# Tuning an antibody against a Photobacterium DUF1870 protein

The target was a DUF1870 family protein from Photobacterium. Its binding site was mostly helical, with some loop residues, and mixed charged side chains with hydrophobic ones.

Target sequence: MTNYELQALRKLLFLDVAEAAKEVGEVTTRTWQRWEDGSRKVPQDIANQMNDWCQLYSDMLDDKRMNNKDITYYKALDDYENATGKRNVVVWRLTQAIYSILLLERLRTNGLD

Starting antibody Fv: VH: EVQLQESGAELVRPGTSVKMSCKAAGYNYIRDSIGWVKQRPGHGLEWIGDIWPMIDDTNYNEKFKGKATLTADTSSSTAYMQLSSLTSEDSALYYCARIEYNGGHKKFYWGQGTLVTVSA VL: DIVMTQSPASLSASVGETVTITCRASENIESYLTWYQQKQGKSPQLLVYNANKLAEGVPSRFSGSGSGTQFSLKINSLQPEDFGSYYCQHDYPSPLTFGTGTKLEIK

Antibody residues are marked HC (heavy chain) or LC (light chain) and numbered sequentially along each chain; unmarked residues belong to the target. In each round, a script made replacements in the best design so far, called the template. Every structure here, like every gain, loss or tie, was computed rather than measured.

## Round 1

HC p.Asn59Trp / LC p.Pro93Trp was predicted to stabilize the complex and became the template. HC Asn59 had hydrogen-bonded to Lys69, whereas the tryptophan lay against Arg65, Met66 and Lys69. LC Trp93 reached Lys64, Asn67 and Asn68, where proline had made no lasting contact.

Broad aromatic rings plausibly suited the long side chains of this patch. The antibody also shifted, forming salt bridges from HC Asp50 to Arg65 and from HC Asp57 to Lys69, so the gain may have had several sources.

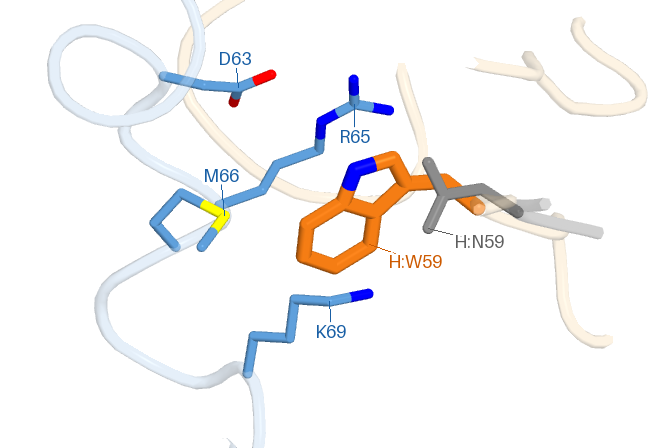
HC p.Asn59Trp, with the old side chain gray, the new one orange, and target residues Asp63, Arg65, Met66 and Lys69 blue. Here and below, any dashes link polar atoms that lie close in one sampled model; a bond that most other predictions lack is treated as absent in the text.

## Round 2

HC p.Gly104Arg / LC p.Tyr92Ile ranked far lower than the template. HC Gly104 had grazed Asp62, and LC Tyr92 had rested on Lys64. The variant could not be placed reliably on the target, leaving no new contacts to explain the drop.

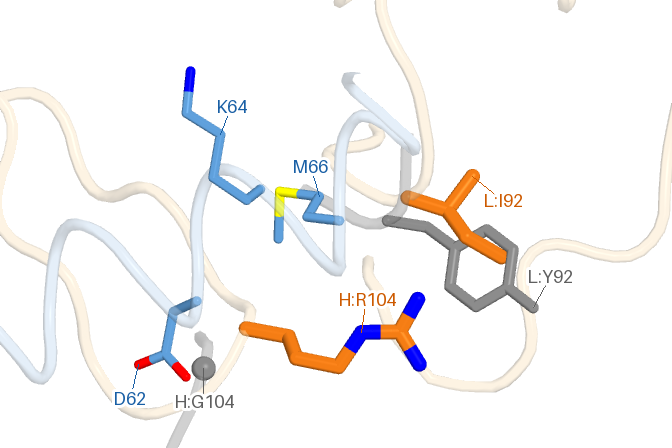
HC p.Gly104Arg / LC p.Tyr92Ile, shown with Asp62, Lys64 and Met66.

## Round 3

HC p.Tyr101Asn / HC p.Gly104Phe / LC p.Tyr92Trp was predicted to bind more weakly. HC Tyr101 had covered Asp59 and Asp63 and hydrogen-bonded to the latter, but the shorter asparagine hardly reached them. HC Phe104 met Asp62, and LC Trp92 kept the Lys64 contact. Losing the HC tyrosine probably outweighed any added packing.

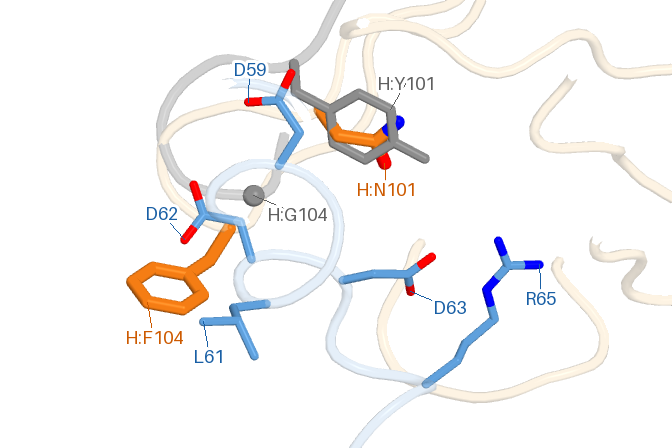
HC p.Tyr101Asn / HC p.Gly104Phe near Asp59, Asp62 and Asp63.

## Round 4

By the score, HC p.Asp56Gln / LC p.Ser94Trp was far inferior. HC Asp56 had formed a salt bridge with Lys86, and LC Ser94 had sat against Arg65. Removing the charge or crowding the arginine could have hurt, but no trustworthy binding arrangement emerged to test either idea.

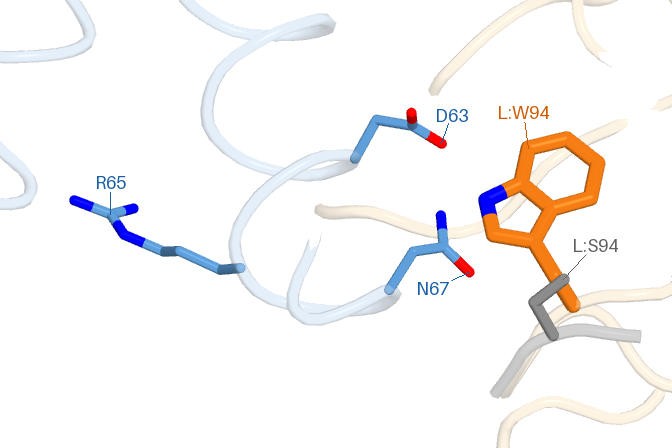
LC p.Ser94Trp alongside Asp63, Arg65 and Asn67.

## Round 5

HC p.Asp57Gly / HC p.Trp59Val / HC p.Gly104Ala was predicted to be harmful. HC Gly57 gave up the Lys69 salt bridge with no steady contact in return, and HC Val59 only skimmed the patch that tryptophan had covered. HC Ala104 pressed against Asp62, apparently too little to compensate.

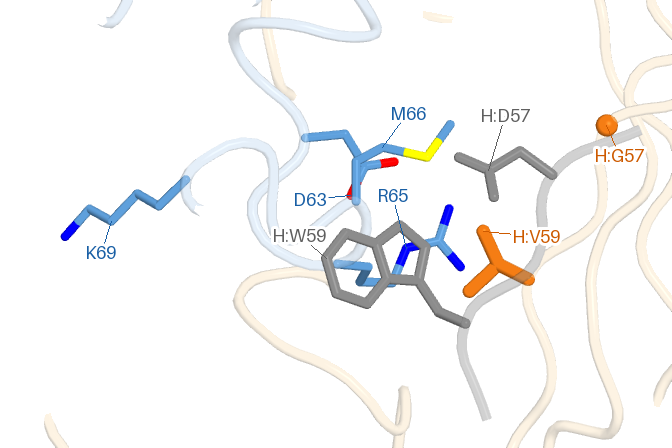
HC p.Trp59Val / HC p.Asp57Gly with Arg65, Met66 and Lys69.

## Round 6

HC p.Asn28Ser / HC p.Asp32Leu / HC p.Ile55Val ranked higher, and all three replacements were carried forward. HC Ser28 preserved the hydrogen bond to Asp52, while HC position 32 had no stable target contact before or after. HC Val55 stayed on Met60 and Val91 but lost a backbone hydrogen bond to Lys86, and neighboring HC Met54 gained contact with Val91. The smaller valine may have let the loop settle, though the contacts offered no clear explanation.

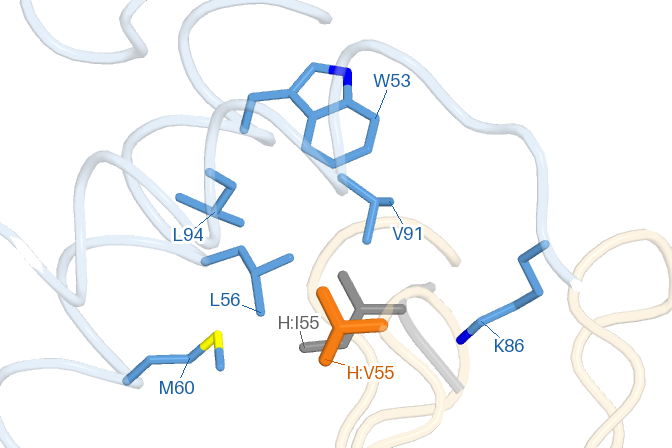
HC p.Ile55Val among Leu56, Met60, Lys86 and Val91.

## Round 7

LC p.Trp93Phe was predicted to be harmless, ranking about level with the template, which stayed unchanged. Tryptophan had leaned on Lys64 and Asn68, whereas phenylalanine merely brushed Arg65. Those tryptophan contacts therefore seemed to contribute little.

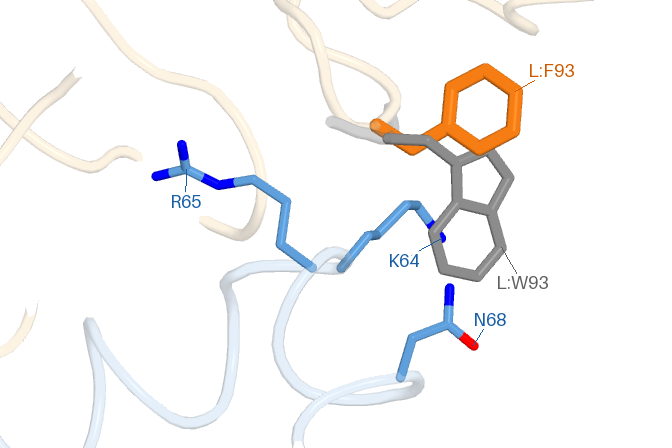
LC p.Trp93Phe beside Lys64, Arg65 and Asn68.

## Round 8

HC p.Asp50Pro / HC p.Tyr101Leu / LC p.Glu30Ser was predicted to destabilize the complex severely. The salt bridges from HC Asp50 to Arg65 and from LC Glu30 to Lys64 disappeared. HC Leu101 still met Asp59 but lost the tyrosine's packing and hydrogen bond with Asp63. Stripping partners from these adjacent charged residues was the likely cost.

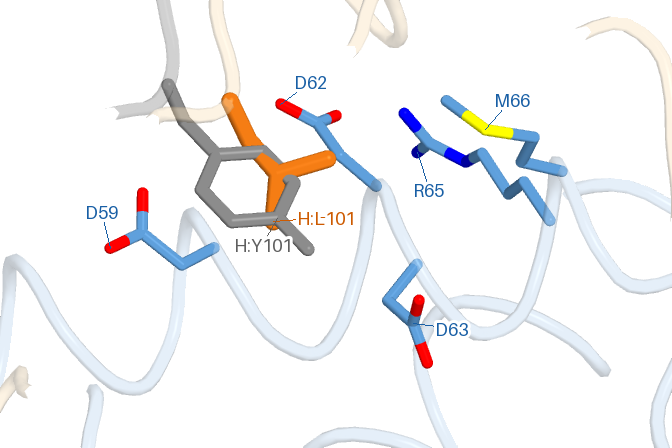
HC p.Tyr101Leu with Asp59, Asp62, Asp63 and Arg65.

## Round 9

Much weaker binding was predicted for HC p.Asp50Glu / LC p.Tyr92Ala. HC Glu50 kept the Arg65 salt bridge, but its longer side chain brought negative charge close to Asp63, suggesting repulsion. LC Ala92 retained only a trace of the tyrosine's contact with Lys64, and LC Trp93 left Asn68.

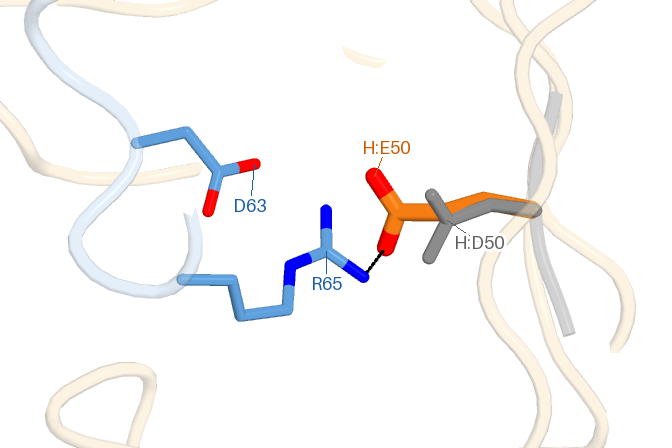
HC p.Asp50Glu next to Asp63 and Arg65.

## Round 10

HC p.Val55Trp / HC p.Lys106Asp ranked far lower. HC Trp55 extended beyond Met60 and Val91 to Leu94, Thr95 and Ile98. However, the charge reversal at HC position 106 removed a salt bridge to Asp63, and HC Tyr101 lost its hydrogen bond to the same residue. Either those losses dominated or the bulky ring fitted poorly; wider contact did not ensure a better design.

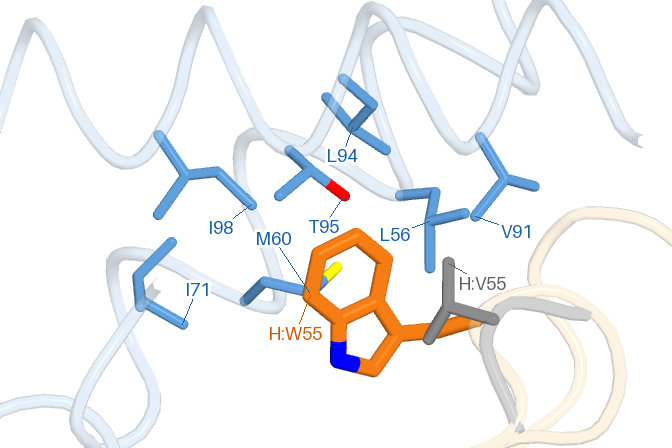
HC p.Val55Trp amid Met60, Val91, Leu94, Thr95 and Ile98.

## Round 11

HC p.Trp59Asp / HC p.Gly104Arg was inferior by the score. HC Asp59 made a salt bridge with Lys69 but abandoned Arg65 and Met66, while HC Arg104 reached Met66. Meanwhile, HC Asp50 lost its bridge to Arg65, and HC Asp57 switched from Lys69 to Lys64. The new charge pairs seemed a poor trade for the aromatic packing and the old bridges.

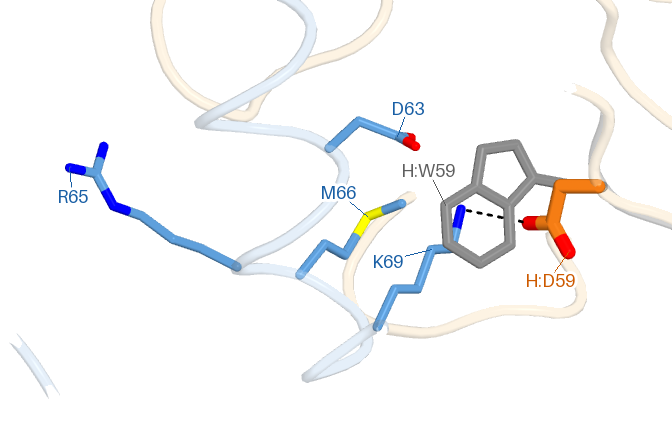
HC p.Trp59Asp shown with Arg65, Met66 and Lys69.

## Round 12

LC p.Tyr92Gly was predicted to be helpful and entered the template. Tyrosine had rested on Lys64, whereas glycine only grazed Asp63, Lys64 and Arg65. LC Trp93 and LC Ser94 also lost some packing, while HC Tyr101 gained a hydrogen bond to Arg65.

The contacts did not readily explain the gain, although glycine's flexible backbone may have let the loops adjust. Alanine here had fared badly in round 9, but only in company with HC Glu50.

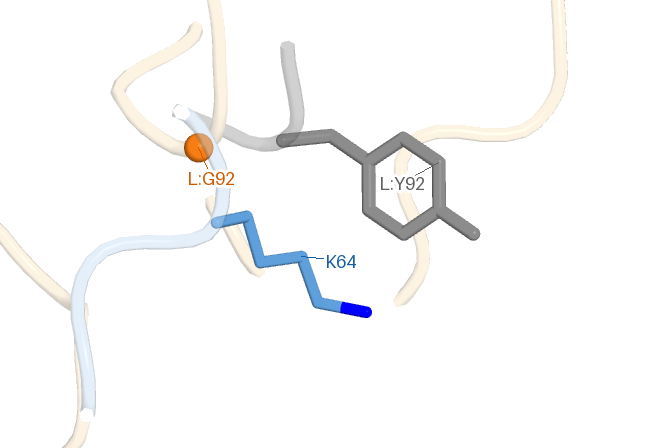
LC p.Tyr92Gly beside Lys64.

## Round 13

HC p.Trp52Tyr / HC p.Tyr101Leu / HC p.Lys106Ile was predicted to destabilize the complex. HC Trp52 had spanned Leu56, Met60 and Asp63; tyrosine offered just a hydrogen bond to Asp63. HC Leu101 lay against Asp59, Asp62 and Asp63 but lost the hydrogen bond to Arg65, and HC Ile106 lost the Asp63 salt bridge. New backbone hydrogen bonds from HC Gly103 and HC Gly104 to Asp62 apparently fell short of making up the difference.

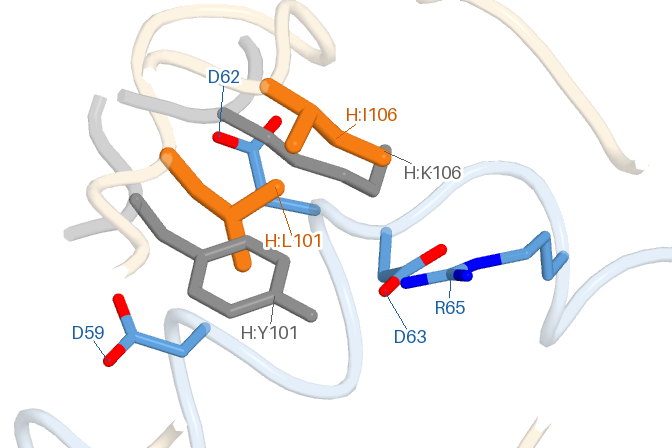
HC p.Tyr101Leu / HC p.Lys106Ile near Asp59, Asp62, Asp63 and Arg65.

## Round 14

HC p.Arg31Ser / HC p.Asp57Ile was predicted to bind more tightly and became the template. HC Arg31 had made a salt bridge with Asp59 and a hydrogen bond with Gln55. Serine instead hydrogen-bonded to Asp52 through both backbone and side chain, nestling against Gln55 and Leu56. HC Ile57 exchanged the Lys69 salt bridge for contact with Met66, which HC Trp52 now also touched.

Close hydrogen bonding and hydrophobic packing apparently outweighed the lost bridges, as can happen when charges are already well served by water. Neither replacement was tested alone.

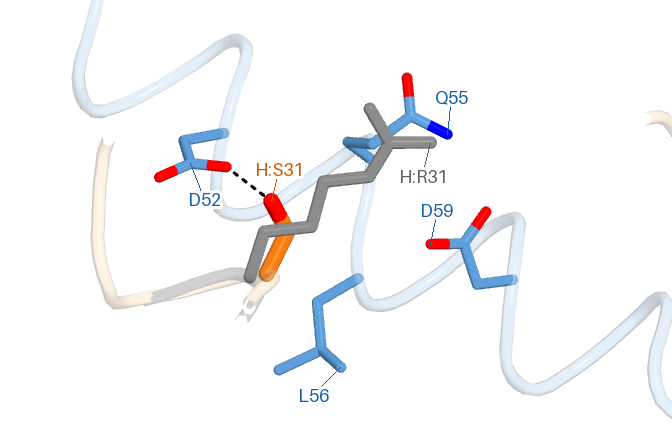
HC p.Arg31Ser with Asp52, Gln55, Leu56 and Asp59.

## Round 15

HC p.Tyr29Phe / HC p.Asp50Glu / LC p.Tyr32His ranked far lower. HC Glu50 again held Arg65 while approaching the like charge of Asp63. LC His32 largely lost the tyrosine's contact with Lys64, HC Phe29 lost a faint one with Asp52, and HC Trp52 came off Leu56. The repeat of round 9's pattern cast further suspicion on glutamate without isolating it.

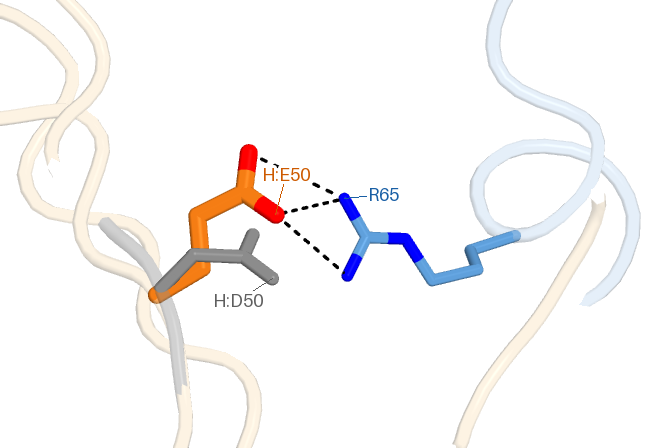
HC p.Asp50Glu beside Arg65.

## Round 16

LC p.Ser94Asp was predicted to be neutral and was not kept. Serine had scarcely reached Arg65, whereas aspartate lay against it and formed a salt bridge. Since Arg65 was already paired with HC Asp50, another acidic partner may have had little to add.

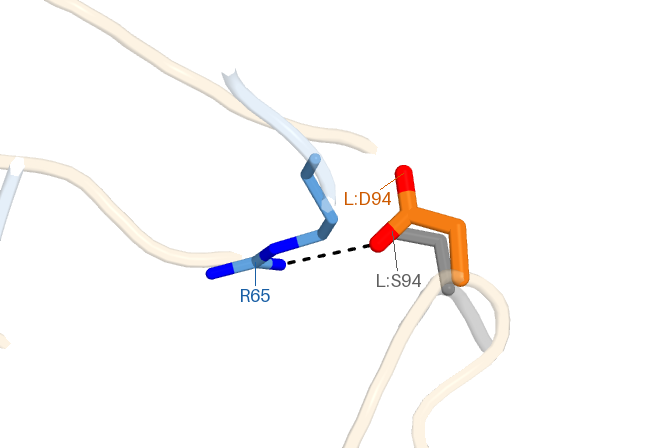
LC p.Ser94Asp next to Arg65.

## The resulting design

The best design came from round 14 and ranked far higher than the start. It carried HC p.Asn28Ser / p.Arg31Ser / p.Asp32Leu / p.Ile55Val / p.Asp57Ile / p.Asn59Trp and LC p.Tyr92Gly / p.Pro93Trp.

Final sequence: VH: EVQLQESGAELVRPGTSVKMSCKAAGYSYISLSIGWVKQRPGHGLEWIGDIWPMVDITWYNEKFKGKATLTADTSSSTAYMQLSSLTSEDSALYYCARIEYNGGHKKFYWGQGTLVTVSA VL: DIVMTQSPASLSASVGETVTITCRASENIESYLTWYQQKQGKSPQLLVYNANKLAEGVPSRFSGSGSGTQFSLKINSLQPEDFGSYYCQHDGWSPLTFGTGTKLEIK

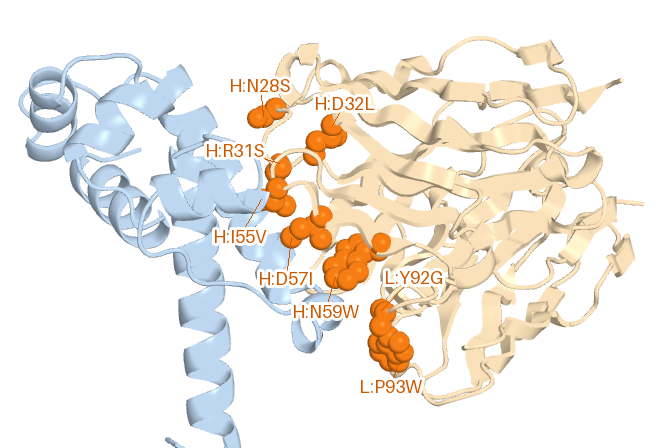
The whole final complex, with the target pale blue, the antibody pale orange and the side chains that differ from the start as orange spheres.

## What this target wants from a binder

The predictions favored an interface carried mainly by the heavy chain, though most replacements were judged in groups. Its center was hydrophobic: HC Trp52, HC Met54, HC Val55 and HC Ile57 together covered Trp53, Leu56, Met60, Met66 and Val91. The large ring of HC Trp59 lay across Arg65, Met66 and Lys69.

Around that center, they favored well-placed polar groups. HC Ser28 and HC Ser31 supplied small hydrogen-bonding partners for Asp52, HC Tyr101 and HC Lys106 engaged Asp63, and HC Asp50 and HC Asp56 paired with Arg65 and Lys86, respectively. Glycine was preferred at LC position 92, while LC position 93 accepted either tryptophan or phenylalanine.

The predictions argued against lengthening or removing the acid at HC position 50, shrinking the aromatics at HC positions 52, 59 and 101, or giving up the charges of HC Asp56 and HC Lys106. Every design that replaced HC Gly104 also ranked lower, although always with other changes. Extra bulk or an extra salt bridge did not by itself guarantee tighter predicted binding.